Reshaping a minibinder for a cyanobacterial protein

The target is the UPF0102 protein PCC7418_1074, from Cyanobacteriota.

Target sequence: MVSLGELGEQVTAQWLQGQGWEILASRWRCRWGELDLVAYDRASTLSFVEVKTRQSRNWDADGLLAITSQKQRKLYRSAQMFLSAYPQFSELICRFDLALVKARLLSSERDCKTSLPPVTLNSPIFYHGYELTLTTYLEGID

Starting binder: QKELFNRVMREAKRGFELAKRKEDKQLAARVFLSLVKVLQEAGTKEVVREGQRRLWKMFIRAMREIEEEQERRAQ

Computed backbone of the complex, before any changes:
């Protein structure tokens, strides 16, 4: 079963691809932590995208506050590890982005889609039993 | 577009000052998110990018000032 966090990452990745970005890695792990998504704009920029997926009433504020509490040091070390492992990207402009995804568990069973539909900002999709909406994408939160 | 940007910045200053006075991190987060949404709904791409960047800096500063004040009172 795919976790809610993983669903949010898939939604965000789909949206980024529709914006012309290439997804180089998802859930990339190293000894200091995990990078949710690593995206490349096919030109000059590499983005490390943190994705926060929540069902709570204050889902967007909770997600924003979670990134401001201190995991940034581990995030930076994980990004450095990625660049060491893939030095072909070391000359790119690097930044950190934040995606906020709203999730609502569907109360009745619907036909589950096996492929993710196109994703538009603020428009819900129905996937794996959830209503999922990418509501916020912040560039350069570092 | 200049009027939108200036209005958002005025509201941001007011909202972040209130959040700092109340030492209310949730209020700071809501000020940030609501004003980003205003920019996204009415601004050009350039105004949105610059406005979001400035709002983020103001938000992070507000959060740090709240934390510093709370640490001072704990000592």
């Amino acid at each position: 079963m795919v976790s809610l966090g993983e669903l949010g990452e898939q939604v965000t990745a789909q949206w980024l691809q529709g914006q012309g970005w290439e997804i180089l890695a998802s859930r990339w792990r190293c000894r200091w932590g995990e990078l949710d998504l690593v995206a490349y704009d096919r030109a000059s920029t590499l983005s490390f995208v943190e994705v926060k997926t929540r069902q709570s009433r204050n889902w967007d504020a909770d997600g924003l506050l979670a990134i401001t509490s201190q995991k940034q040091r581990k995030l930076y070390r994980s990004a450095q590890m990625f660049l060491s492992a893939y030095p072909q990207f070391s000359e790119l402009i690097c930044r950190f982005d934040l995606a906020l995804v709203k999730a609502r568990l569907l109360s009745s069973e619907r036909d589950c889609k096996t492929s993710l539909p196109p994703v538009t900002l603020n428009s819900p999709i129905f996937y794996h039993g959830y209503e999922l909406t990418l509501t916020t994408y912040l560039e350069g939160i570092d | 577009q200049k009027e939108l940007f200036n209005r958002v910045m005025r509201e941001a200053k007011r909202g972040f000052e209130l959040a700092k006075r109340k030492e209310d991190k949730q209020l700071a987060a809501r000020v940030f998110l609501s004003l980003v949404k205003v920019l996204q709904e009415a601004g050009t791409k350039e105004v949105v990018r610059e406005g979001q960047r400035r709002l983020w800096k103001m938000f992070i500063r507000a959060m740090r000032e709240i934390e510093e004040e709370q640490e001072r009172r704990a000592q």

All structures and binding effects here come from computation, not experiment.

Q: What do K25E and Q52Y do to the starting binder?

A: They are expected to reduce affinity. In helix 2, position 25 only grazes the target's Leu65 with either charge. In helix 3, Tyr52 rests on the target's Leu138, which glutamine only brushed. The contacts don't explain the loss, and the start remains the running best.

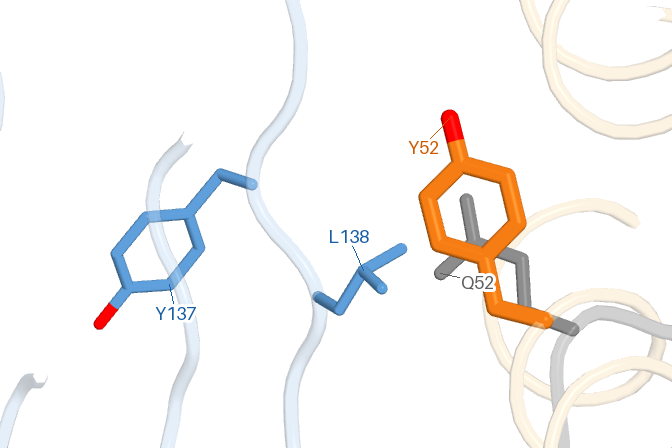
Q52Y beside target Tyr137 and Leu138, with the old side chain gray, the new one orange and the target blue. Each close-up shows one of several predicted models, with close polar atoms joined by dashes; the text counts only contacts that most of the models share.

Q: How about R49E with F59R?

A: Predicted affinity falls sharply, and no reliable pose emerges. In helix 3, the binder's Phe59 lay against target Leu64, and its Arg49 skimmed target Glu139. A charge facing leucine and an acid facing an acid could both be costly.

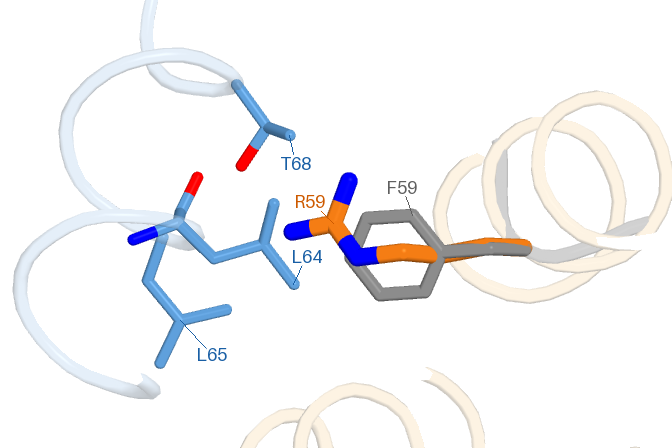
F59R laid onto the earlier pose, near target Leu64, Leu65 and Thr68.

Q: What if helix 2 takes A29M and L33M?

A: Affinity is expected to stay about level, so neither is kept. The binder shifts: Met29 trades the target's Leu65 for Trp59 and Leu64, while Met33 leaves target Asp60 and Leu64 for Trp59 and Leu100. New hydrogen bonds to the target's backbone may offset packing lost elsewhere.

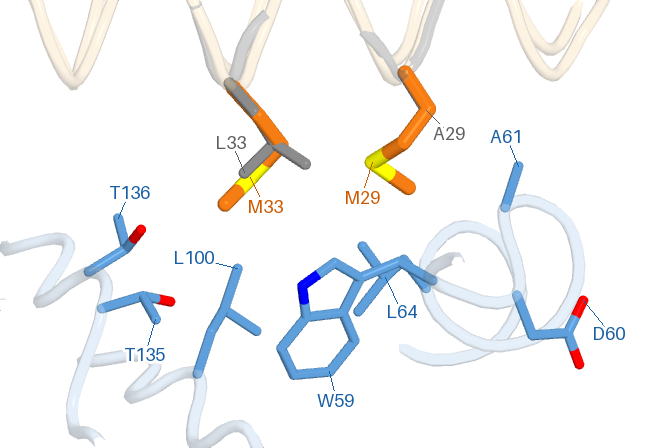
A29M and L33M near target Trp59, Leu64 and Leu100, with the old binder laid onto the new pose.

Q: What comes of K13E and F59A?

A: This variant is expected to enhance affinity and becomes the running best. Position 13, in helix 1, has no lasting target contact either way, and Ala59 gives up the ring's contact with target Leu64. The binder shifts, and its Lys25 forms a salt bridge with target Asp62. Removing bulk may be what lets it resettle.

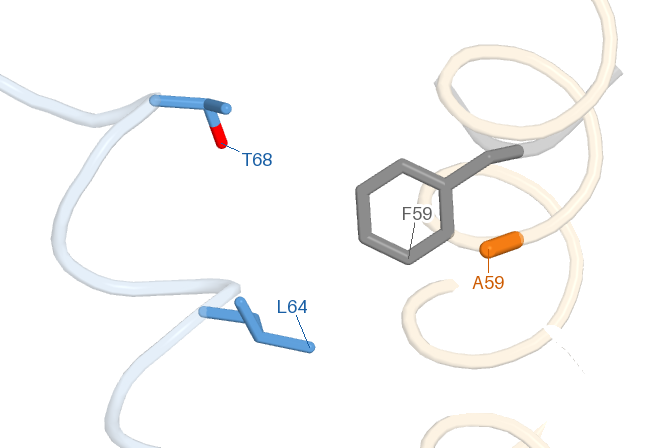
F59A beside target Leu64 and Thr68.

Q: Next, what about A29G and V36G?

A: A large drop in affinity is expected, with no dependable pose. The binder's Ala29 sat against target Ala61, and its Val36 brushed target Thr136. Glycines remove those surfaces and probably destabilize helix 2.

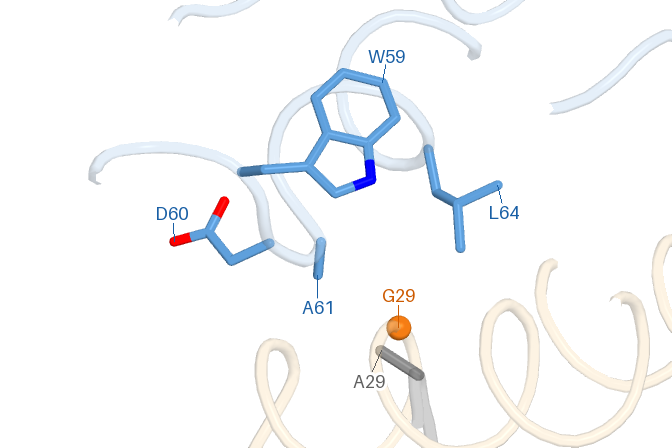
A29G near target Trp59, Asp60, Ala61 and Leu64.

Q: How do M63I and R64K fare in helix 3?

A: They are expected to reduce affinity. Ile63 keeps the target's Leu64 and Leu65 but not Ala61, and Lys64 lacks arginine's hydrogen bond to target Thr68. The binder's Lys25 also loses its salt bridge, so missing polar links may account for the decline.

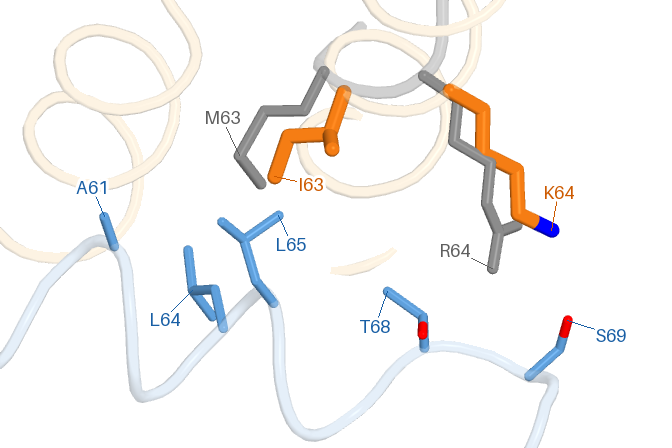
M63I and R64K with target Ala61, Leu64, Leu65 and Thr68.

Q: What happens with L33M and Q52E?

A: Expected affinity drops steeply, and the pose is uncertain. The binder's Leu33 only grazed target Trp59, while its Gln52 touched target Leu138 and hydrogen-bonded to the backbone of Tyr137. Methionine at 33 was tolerated in another pairing, so suspicion falls on the new acid, near the target's Glu139.

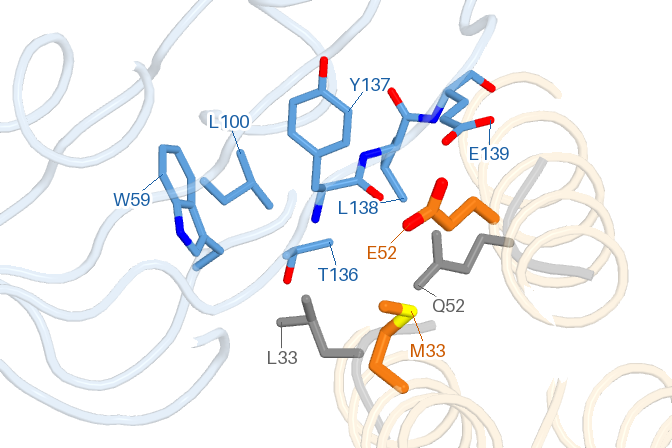
Q52E and L33M laid onto the earlier pose, near target Trp59, Tyr137, Leu138 and Glu139.

Q: And Q26V with Q52M?

A: The pair is expected to reduce affinity greatly, leaving no trustworthy pose. The binder's Gln26, in helix 2, lay against target Asp60 and hydrogen-bonded to the backbone of Ala61. Neither new side chain can replace its glutamine's hydrogen bond, though the two effects can't be separated.

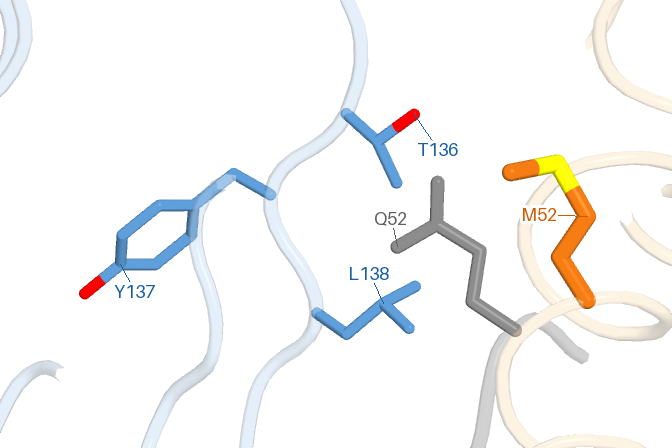
Q52M beside target Thr136, Tyr137 and Leu138.

Q: What do K25D and F32Y bring to helix 2?

A: They bring a large predicted loss of affinity and no settled pose. Asp25 would repel the target's Asp62, lysine's salt-bridge partner. Tyr32 adds a hydroxyl where phenylalanine met the target's greasy Leu138, which may also hurt.

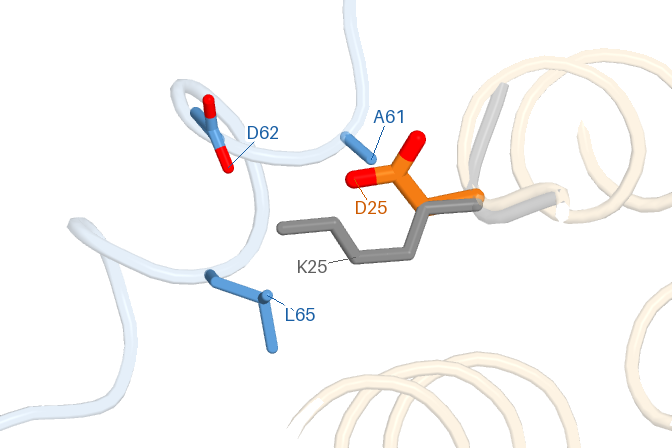
K25D laid onto the earlier pose, near target Ala61, Asp62 and Leu65.

Q: How does the binder respond to Q26D and E67Q?

A: Affinity is expected to fall. Gln67 removes a like charge near target Asp62, but the shorter Asp26 loses the hydrogen bond to target Ala61. The salt bridge from binder Arg49 to target Glu139 goes too. These losses seem to outweigh any relief from repulsion.

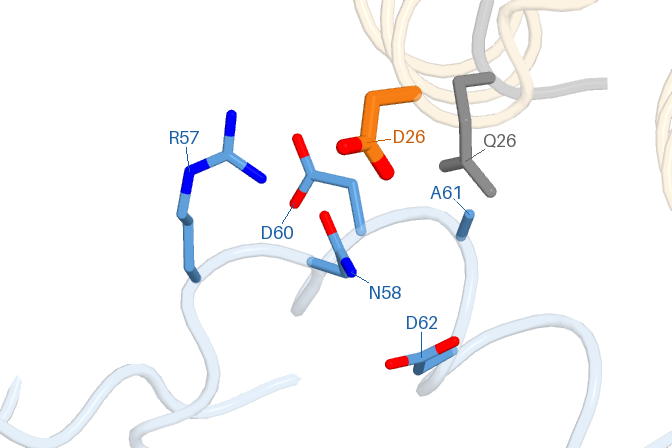
Q26D near target Asp60, Ala61 and Asp62.

Q: What about F32N alongside R64K?

A: This is expected to reduce affinity severely, and no clear pose is found. Small, polar Asn32 is probably a poor partner for target Leu138, and Lys64 again replaces the arginine that bonded to target Thr68.

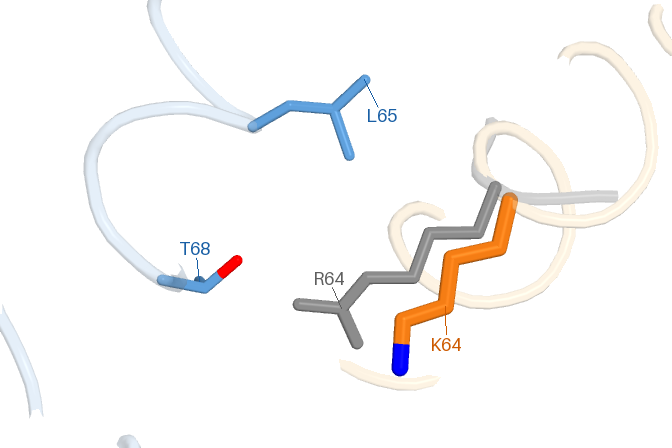
R64K laid onto the earlier pose, near target Leu65 and Thr68.

Q: Where do Q52G and M63T lead?

A: Together they are expected to enhance affinity, giving a new running best. Gly52 drops the hydrogen bond to target Tyr137, and Thr63 keeps only target Leu65. Meanwhile, the binder's Phe32 and Leu33 settle onto target Leu64. Smaller side chains on helix 3 may let helix 2 fit more closely.

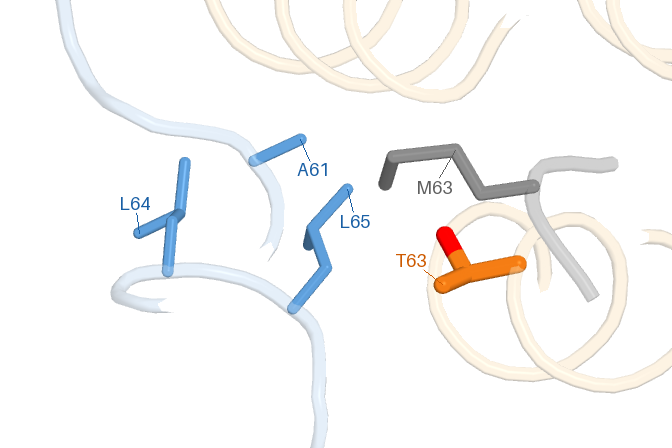
M63T beside target Ala61, Leu64 and Leu65.

Q: What is the effect of A28L and R53S?

A: Predicted affinity is much lower, with no convincing pose. In helix 2, Ala28 just reached target Leu65, so leucine may crowd it. In helix 3, serine is probably too short to replace Arg53 against target Gly140.

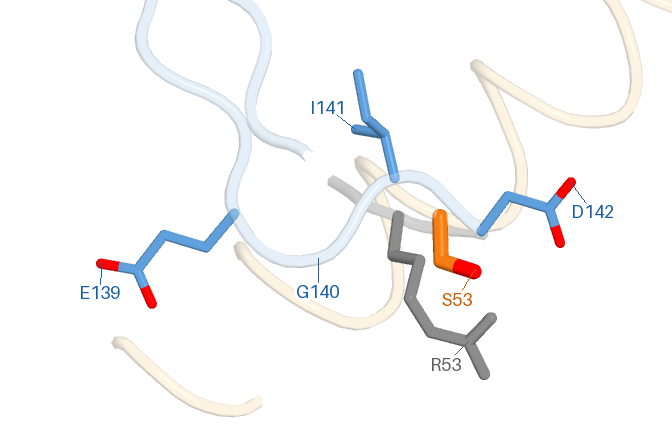
R53S near target Glu139, Gly140, Ile141 and Asp142.

Q: How do F32M and T44S turn out?

A: They are expected to enhance affinity, and both join the running best. Loop position 44 has no lasting target contact either way. Met32 only brushes target Leu64 and Leu138, where phenylalanine sat firmly. However, binder Val36 now meets target Leu138, and binder Gln40 reaches target Leu121 and the backbone of Tyr137. A flexible, still nonpolar residue may give these neighbours room.

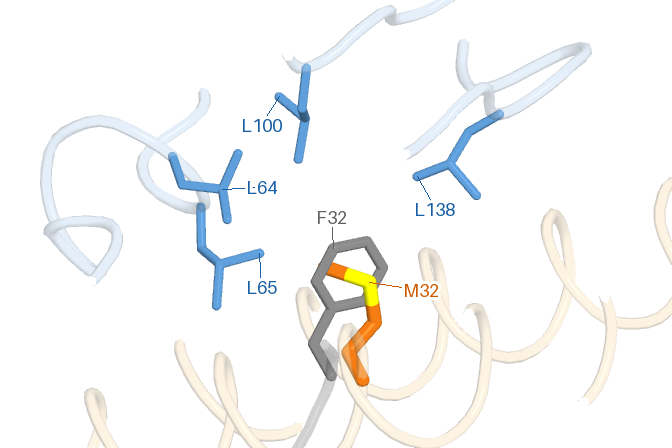
F32M among target Leu64, Leu65, Leu100 and Leu138.

Q: What follows from G52F and W56D?

A: Affinity is expected to plunge, and the pose becomes unreliable. Trp56, in the binder's helix 3, nestled among the target's Leu64, Leu65, Ile67, Leu98, Leu138 and Ile141, hydrogen-bonding to that last residue's backbone. Aspartate would put a charge in this oily site, and Phe52 may add crowding near target Leu138.

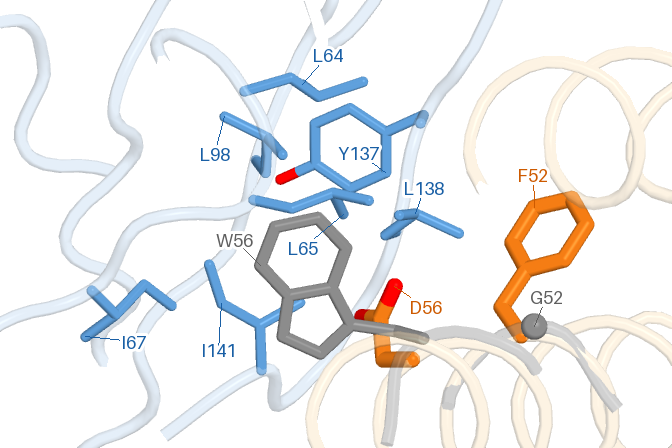
W56D and G52F laid onto the earlier pose, near target Leu64, Leu98, Leu138 and Ile141.

Q: What about K25F with A59Q?

A: A large reduction in affinity is expected. Phe25 gains the target's Leu65 but forfeits the salt bridge to Asp62. Gln59 merely skims target Leu64, whereas alanine had come to rest on Leu65. Binder Gln26 also loses its hydrogen bond, so the ring seems poor compensation.

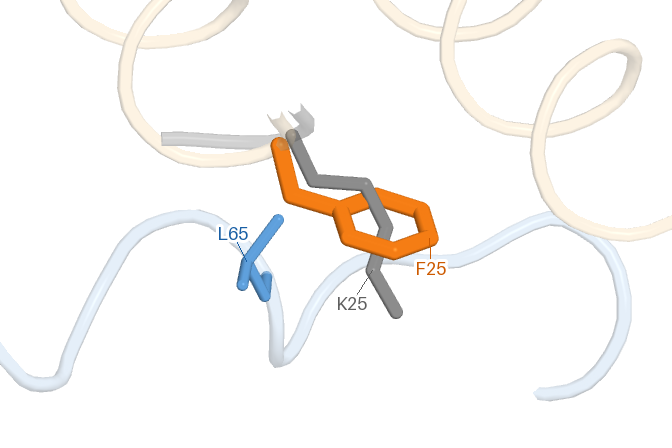
K25F near target Leu65, with the old binder laid onto the new pose.

Q: How do Q26V and L33F compare with the running best?

A: They are expected to reduce affinity substantially. Val26 still touches target Ala61 but cannot hydrogen-bond to it. Phe33 keeps target Leu64 and swaps Trp59 for Asp60 and Leu100. Binder Gln40 loses its bonds to the backbone of target Thr135 and Tyr137, perhaps because the ring displaces helix 2.

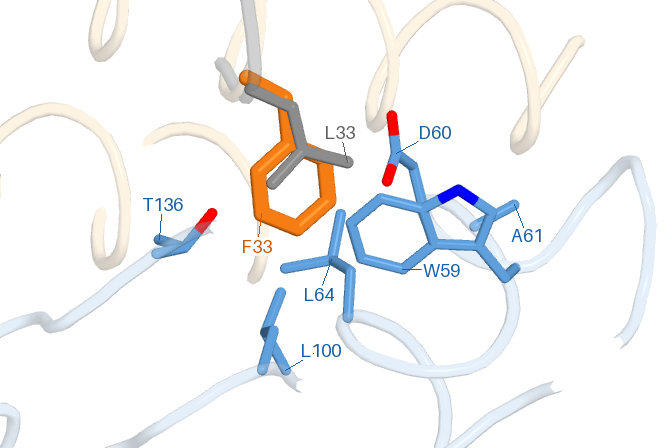
L33F near target Trp59, Asp60, Leu64 and Leu100.

The best design overall carries K13E, F32M, T44S, Q52G, F59A and M63T. Its modelled interface is confident, and its predicted affinity is far above the start's.

Final binder: QKELFNRVMREAERGFELAKRKEDKQLAARVMLSLVKVLQEAGSKEVVREGGRRLWKMAIRATREIEEEQERRAQ

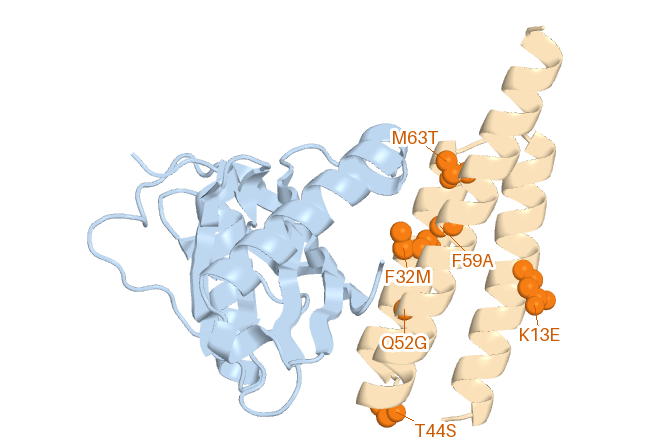
The final complex, with the target pale blue, the binder pale orange and side chains that differ from the start as orange spheres.

So what does this target want? Changes came in pairs, so lessons about single positions are inferences. The predictions favor a tryptophan at binder position 56, set among the target's leucines and isoleucines. Nonpolar Ala29, Leu33, Val36 and Ile60 on the binder extend that contact across the target's Trp59, Ala61, Leu64, Leu65, Ile67 and Leu138.

Around this core, they favor positive charges at binder positions 25 and 49, facing target Asp62 and Glu139, and glutamines at 26 and 40 that hydrogen-bond to the target's backbone. Elsewhere on the binder, less bulk appears preferable: glycine at 52, alanine at 59, threonine at 63 and flexible methionine at 32.

The models argue against acids facing the target's acids, polar side chains at binder positions 32, 56 or 59, rings at 25, 33 or 52, and stripping 29 and 36 to glycine.